# Changing a nanobody's interface with a class I cytochrome c

A phenylalanine on a helix stands out in this site on a class I cytochrome c from Pseudomonadota. The starting nanobody gathers side chains around its ring and meets a nearby target lysine with acidic groups.

Target sequence: MTKGHRALLAAAAAAMLSLPGLAQAGCASGDFTAAQAATGQTLYDANCAACHMTNLSGGSGPALGGAKFKSYLEFTKITGAQLLAFIKSQMPYQAPGSLKSAEYDAIFAHILQQNGYPSGSTKLDAETASCIKMLPYPGKS

Starting nanobody: QLQLVESGGGLVQAGGSMRLSCAASRNVYDYEMGWHRQAPGKQRELVAKILYRATKYADSVKGRFTISRDNTKNTVYLQMNSLKVEDTAVYYCAAEDLDTGKEYWGQGTQVTVSS

Backbone model:
Amino acid sequence: MTKGHRALLAAAAAAMLSLPGLAQAGCASGDFTAAQAATGQTLYDANCAACHMTNLSGGSGPALGGAKFKSYLEFTKITGAQLLAFIKSQMPYQAPGSLKSAEYDAIFAHILQQNGYPSGSTKLDAETASCIKMLPYPGKS
Amino acid sequence: QLQLVESGGGLVQAGGSMRLSCAASRNVYDYEMGWHRQAPGKQRELVAKILYRATKYADSVKGRFTISRDNTKNTVYLQMNSLKVEDTAVYYCAAEDLDTGKEYWGQGTQVTVSS
Repeated sequence: MTKGHRALLAAAAAAMLSLPGLAQAGCASGDFTAAQAATGQTLYDANCAACHMTNLSGGSGPALGGAKFKSYLEFTKITGAQLLAFIKSQMPYQAPGSLKSAEYDAIFAHILQQNGYPSGSTKLDAETASCIKMLPYPGKS
Repeated sequence: QLQLVESGGGLVQAGGSMRLSCAASRNVYDYEMGWHRQAPGKQRELVAKILYRATKYADSVKGRFTISRDNTKNTVYLQMNSLKVEDTAVYYCAAEDLDTGKEYWGQGTQVTVSS
């Protein structure tokens, strides 16, 4: 970072700023953008809430928030990438896979936001979902 | 208030198959359901558990036993294949309420595997 002794230390300093244990390129700050989550709320309410409730508490479909969702995450150890892929292929139950890929990304961002996962500059998609650690569960709501 | 009743146990020869059923007195869709067993002189041990569509098994039964559920019948099953004498035990159905952590247990069904 310092320019006082240019060229000799720049590469090493850049490597040391990478967070260990994170996936490679595309893992910036946060798991999704606030804009994605806002779009996702509208899409969630329209496509998911009939079964999962607007507050994610569950109904004819399982809870997508709170203690039940935490228990599911701990039971399965499912990764963010795996959960997004499951939603894309299996939901909505009556018409699996019927939404556009970016719509599922936004819906997932909404679910993440409602569970206390961090937003930031990372635009959530199938590739960046590999950066999402569902555990430890961050929220109570 | 939730009651669990196991059935399907009995005597079976080694290498045989058996299916246990656990009938719940009400809807258990949001419960973690499981089968445990207790062999004579041993502590009760987990056999299999299911939450929604996700399953887990003890290493000693993996590949031989299958847990499943039919939510329209409020029933959980344990399909046991390739049975061994060491599978002899009383098998218990268990449910855990995910909101409160309260556990419910059946009275058990005996499974006896003869060589």

All structures and binding outcomes here are computed predictions, with no experiment behind them. Residues are numbered sequentially along each chain, not by an antibody scheme. Every change is in the nanobody, and each variant is compared with its parent, the best design so far.

## 1. R53V

Q: Arg53 in CDR2 rests against the target's Phe86. What happens with valine in its place?

A: The variant ranks worse and is set aside. Val53 still meets Phe86, but the binder's Asp99 stops packing against the target's Lys68, so the shorter side chain may shift how the nanobody sits.

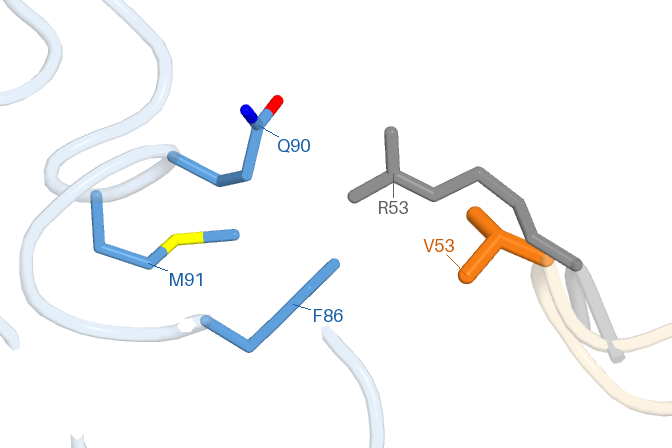
R53V near the target's Phe86, Gln90 and Met91, with the old side chain gray, the new one orange and target residues blue. These views use one predicted model apiece and draw its polar contacts as dashes; the text follows the consensus of the predictions, so the two can differ.

## 2. L98A

Q: Leu98 in CDR3 lies against the target's helical Lys68 and Ser71. How does trimming it to alanine fare?

A: This variant is expected to be a stronger binder and becomes the parent. Ala98 keeps Lys68 and trades Ser71 for the target's Ala67. A methyl group probably fits this helix surface more easily than a branched chain.

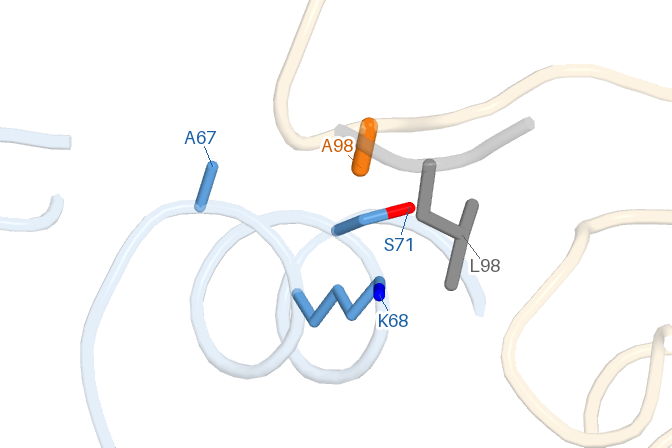
L98A beside the target's Ala67, Lys68 and Ser71.

## 3. V28I+E103Y

Q: Neither Val28 in CDR1 nor Glu103 in CDR3 touches the target consistently. Does enlarging both matter?

A: The pair ranks worse, so the parent stays. Neither new residue makes a lasting contact, although the binder's Tyr29 now settles against the target's Pro62. The contacts do not explain the decline.

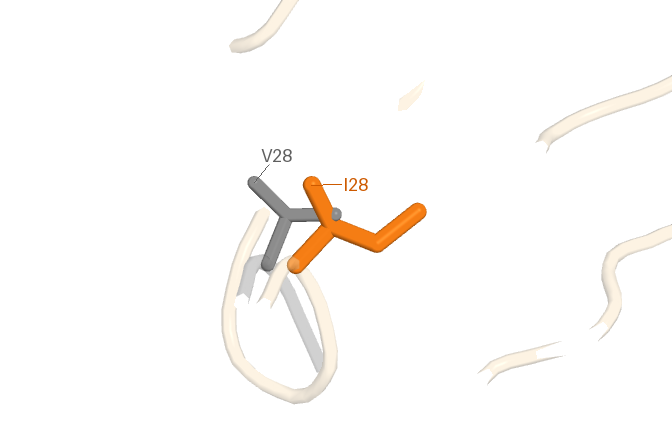
V28I, with no target residue close enough to be drawn.

## 4. D99F

Q: Asp99 in CDR3 lies against the target's Lys68 and forms a salt bridge with it. What does phenylalanine do here?

A: The variant is expected to be a far weaker binder and is dropped. It has no reliable placement on the target. Phenylalanine cannot pair with lysine's charge, and its ring may be too bulky for this spot.

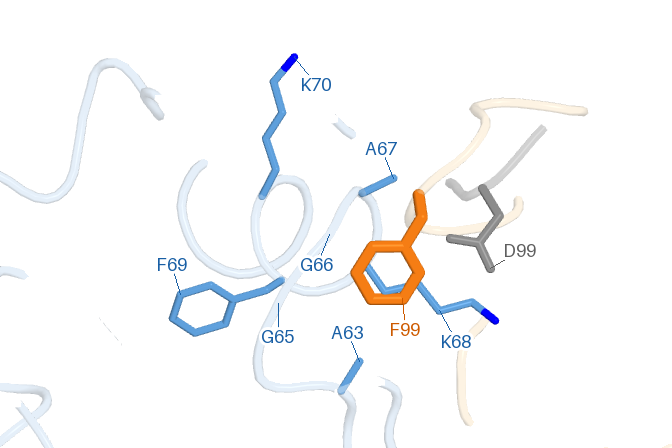
D99F laid onto the parent's pose, near the target's Ala67, Lys68 and Phe69.

## 5. L51Y+R53I

Q: In CDR2, Leu51 nestles against the target's Tyr72 and Phe75, while Arg53 only grazes its Phe86. How do tyrosine and isoleucine compare?

A: They rank far worse, and the parent is kept. The binding geometry becomes uncertain. Tyrosine may crowd the aromatic patch that leucine fits, but its effect cannot be separated from that of Ile53.

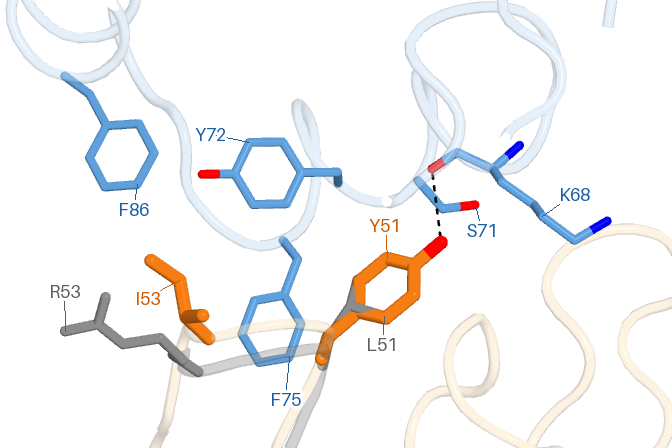
L51Y+R53I with the target's Tyr72, Phe75 and Phe86.

## 6. D30Y+D97S

Q: Asp30 in CDR1 packs against the target's Lys68 in a salt bridge, and Asp97 in CDR3 brushes the same lysine. What follows when both become neutral?

A: A far weaker binder is expected, and neither change is kept. No trustworthy pose emerges. Removing negative charge around Lys68 is a plausible cause, though tyrosine's size could also contribute.

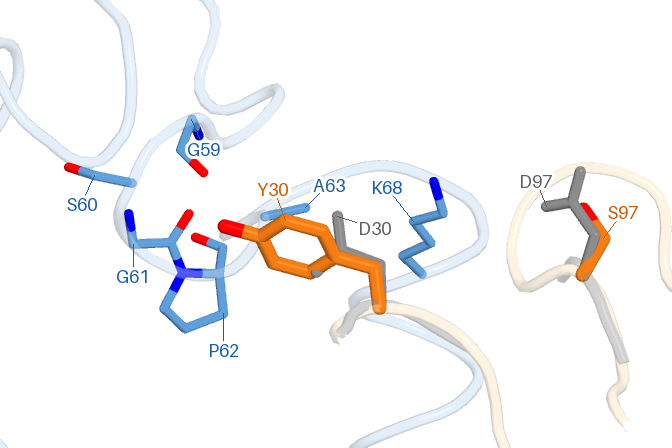
D30Y+D97S laid onto the parent's pose, near the target's Ser60, Pro62 and Lys68.

## 7. E32I+D97E

Q: Glu32 in CDR1 leans on the target's Phe75, and Asp97 lightly touches its Lys68. What if the first turns hydrophobic and the second grows longer?

A: The ranking is about the same, so the parent stands. Ile32 still meets Phe75, suggesting that this contact needs no charge. Glu97 has no lasting contact, and the binder's Asp99 loses its salt bridge to Lys68. That bridge may be dispensable, or a gain elsewhere may offset its loss.

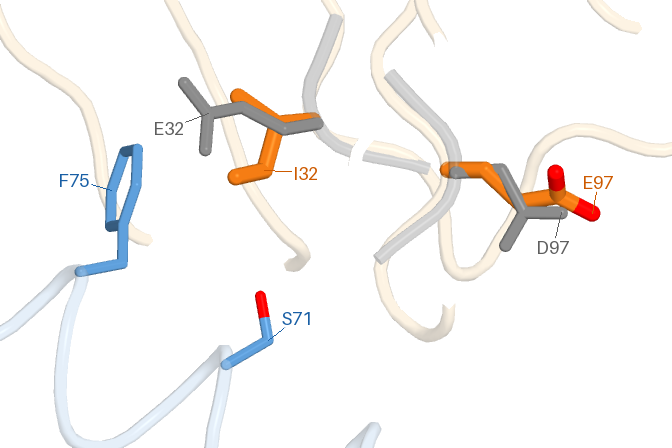
E32I+D97E near the target's Ser71 and Phe75, with the parent laid onto the variant's pose.

## 8. Y29E

Q: Tyr29 in CDR1 skims Ser60 and Pro62 in a target loop. What is the effect of glutamate?

A: The variant is expected to be a weaker binder and is left behind. Glu29 makes no consistent contact. Even a glancing touch between an aromatic ring and proline may be useful, whereas a carboxylate tends to favor water.

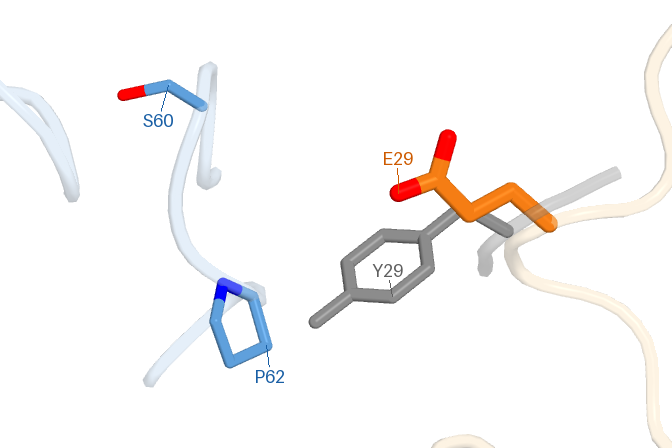
Y29E beside the target's Ser60 and Pro62.

## 9. D99W

Q: The parent's Asp99 still packs and pairs with the target's Lys68. How does tryptophan fare there?

A: It ranks far worse and is discarded. As with phenylalanine, the nanobody cannot be placed with confidence. Since variant 7 loses this salt bridge at no net cost, aromatic bulk is probably part of the problem.

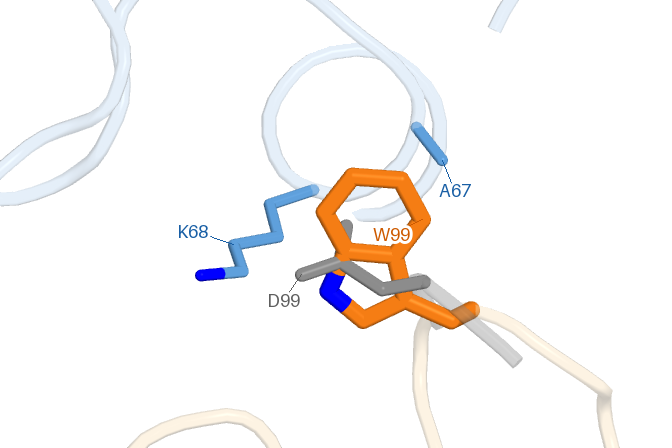
D99W beside the target's Ala67 and Lys68.

## 10. A98D

Q: Ala98 sits against the target's Ala67 and Lys68. What comes of putting another acid near that lysine?

A: The result is expected to be a far weaker binder, so alanine stays. Asp98 loses both contacts and meets the target's Ser71 instead. A carboxylate may be costly to bury against the helix, and could repel the binder's own Asp97 and Asp99.

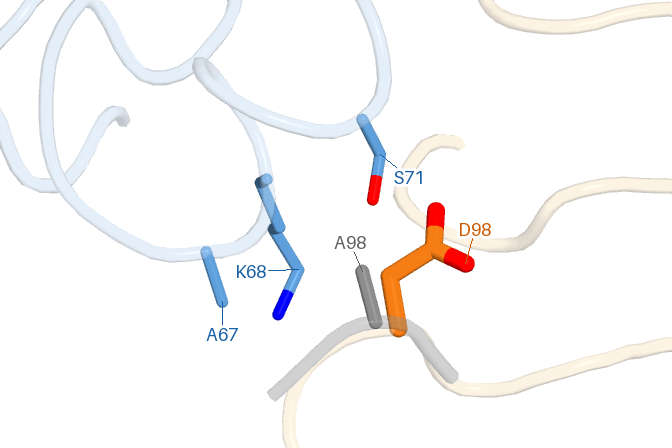
A98D with the target's Ala67, Lys68 and Ser71.

## 11. E96R+E103T

Q: Glu96 and Glu103 in CDR3 have no regular contact with the target. What happens when they become arginine and threonine?

A: The variant ranks better, and both changes join L98A in the parent. Arg96 just reaches the target's Ser71, while Thr103 makes no stable contact. So faint a touch explains little. Less repulsion within this acidic loop might help, but neither change can be credited alone.

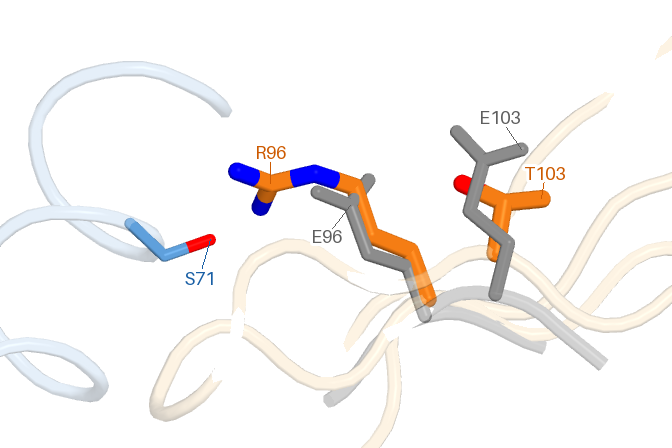
E96R+E103T with the target's Ser71.

## 12. L51P

Q: Leu51 contacts the rings of the target's Tyr72 and Phe75. How does proline compare?

A: It ranks far worse, and leucine is retained. The prediction finds no dependable pose. Proline lacks leucine's reach and a backbone amide hydrogen, so it may both undo the packing and distort CDR2.

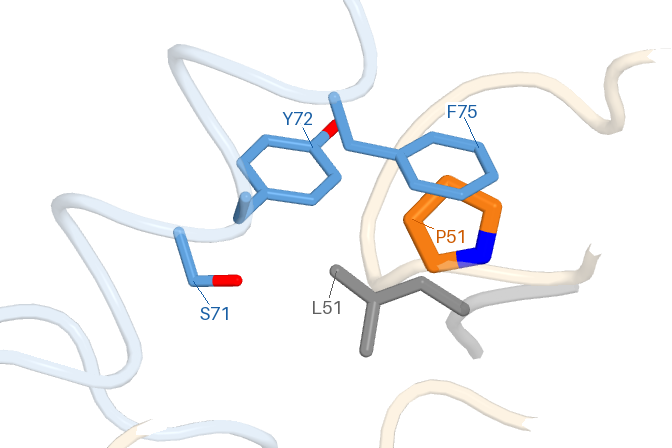
L51P laid onto the parent's pose, near the target's Ser71, Tyr72 and Phe75.

## 13. D30I+Y52D

Q: Asp30 forms a salt bridge with the target's Lys68, and Tyr52 in CDR2 lies against its Pro62 and Tyr72. What do isoleucine and aspartate bring?

A: This variant is expected to be a far weaker binder and goes no further. Its position on the target is unresolved. The lost charge pair, the lost aromatic packing or both could be responsible.

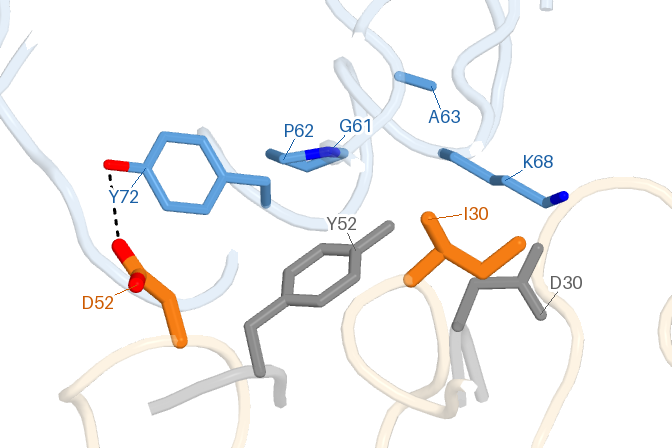
D30I+Y52D near the target's Pro62, Lys68 and Tyr72.

## 14. A54N

Q: Ala54 in CDR2 touches the target's Phe75. What does the larger, polar asparagine do?

A: A stronger binder is expected, and the change is carried forward. Asn54 keeps Phe75 and also reaches the target's Thr76. The added packing probably explains the gain, with an amide being a reasonable neighbor for threonine.

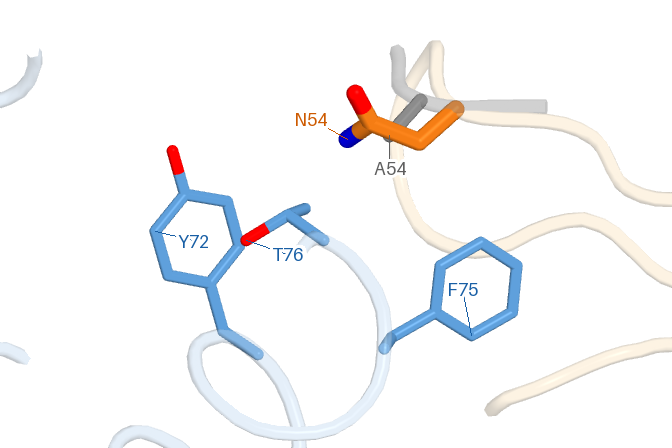
A54N beside the target's Tyr72, Phe75 and Thr76.

## 15. G101E

Q: Gly101 in CDR3 has no persistent contact with the target. Does an acidic side chain make a difference?

A: The variant ranks about level with the parent, which is kept. Glu101 also makes no lasting contact, and probably faces solvent.

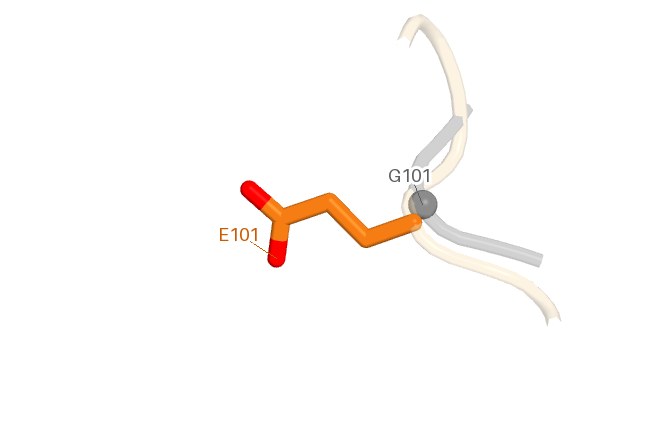
G101E, with no target residue near enough to be shown.

## What this target wants from a binder

The best design overall is L98A+E96R+E103T+A54N. It ranks far better than the start, and its interface is predicted with confidence.

Final nanobody: QLQLVESGGGLVQAGGSMRLSCAASRNVYDYEMGWHRQAPGKQRELVAKILYRNTKYADSVKGRFTISRDNTKNTVYLQMNSLKVEDTAVYYCAARDADTGKTYWGQGTQVTVSS

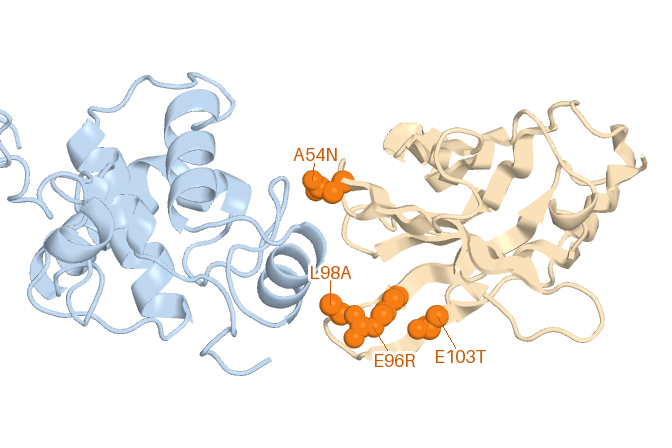
The final complex, with the target pale blue, the binder pale orange and side chains that differ from the start as orange spheres.

The predictions favor close packing around the target's Phe75. The binder's Glu32, Lys49, Leu51, Asn54 and Lys56 supply it, and Lys56 also hydrogen bonds to that residue's backbone. Leucine suits position 51, where it also meets the target's Tyr72, and asparagine at 54 extends the interface to Thr76. The binder's Tyr52 lays an aromatic ring against the target's Pro62 and Tyr72.

Around the target's Lys68, the predictions favor acids: the binder's Asp30, Asp97 and Asp99 all form salt bridges with it in the final model. Position 98 does best small and uncharged, and at the periphery Arg96 and Thr103 together are preferred to glutamates.

The changes to avoid in the binder are large aromatics at 99, aspartate at 98, proline at 51 and, less severely, glutamate at 29 or valine at 53. L51Y+R53I and both paired changes that remove Asp30 are also predicted to weaken binding greatly, although the share of each single change is unknown.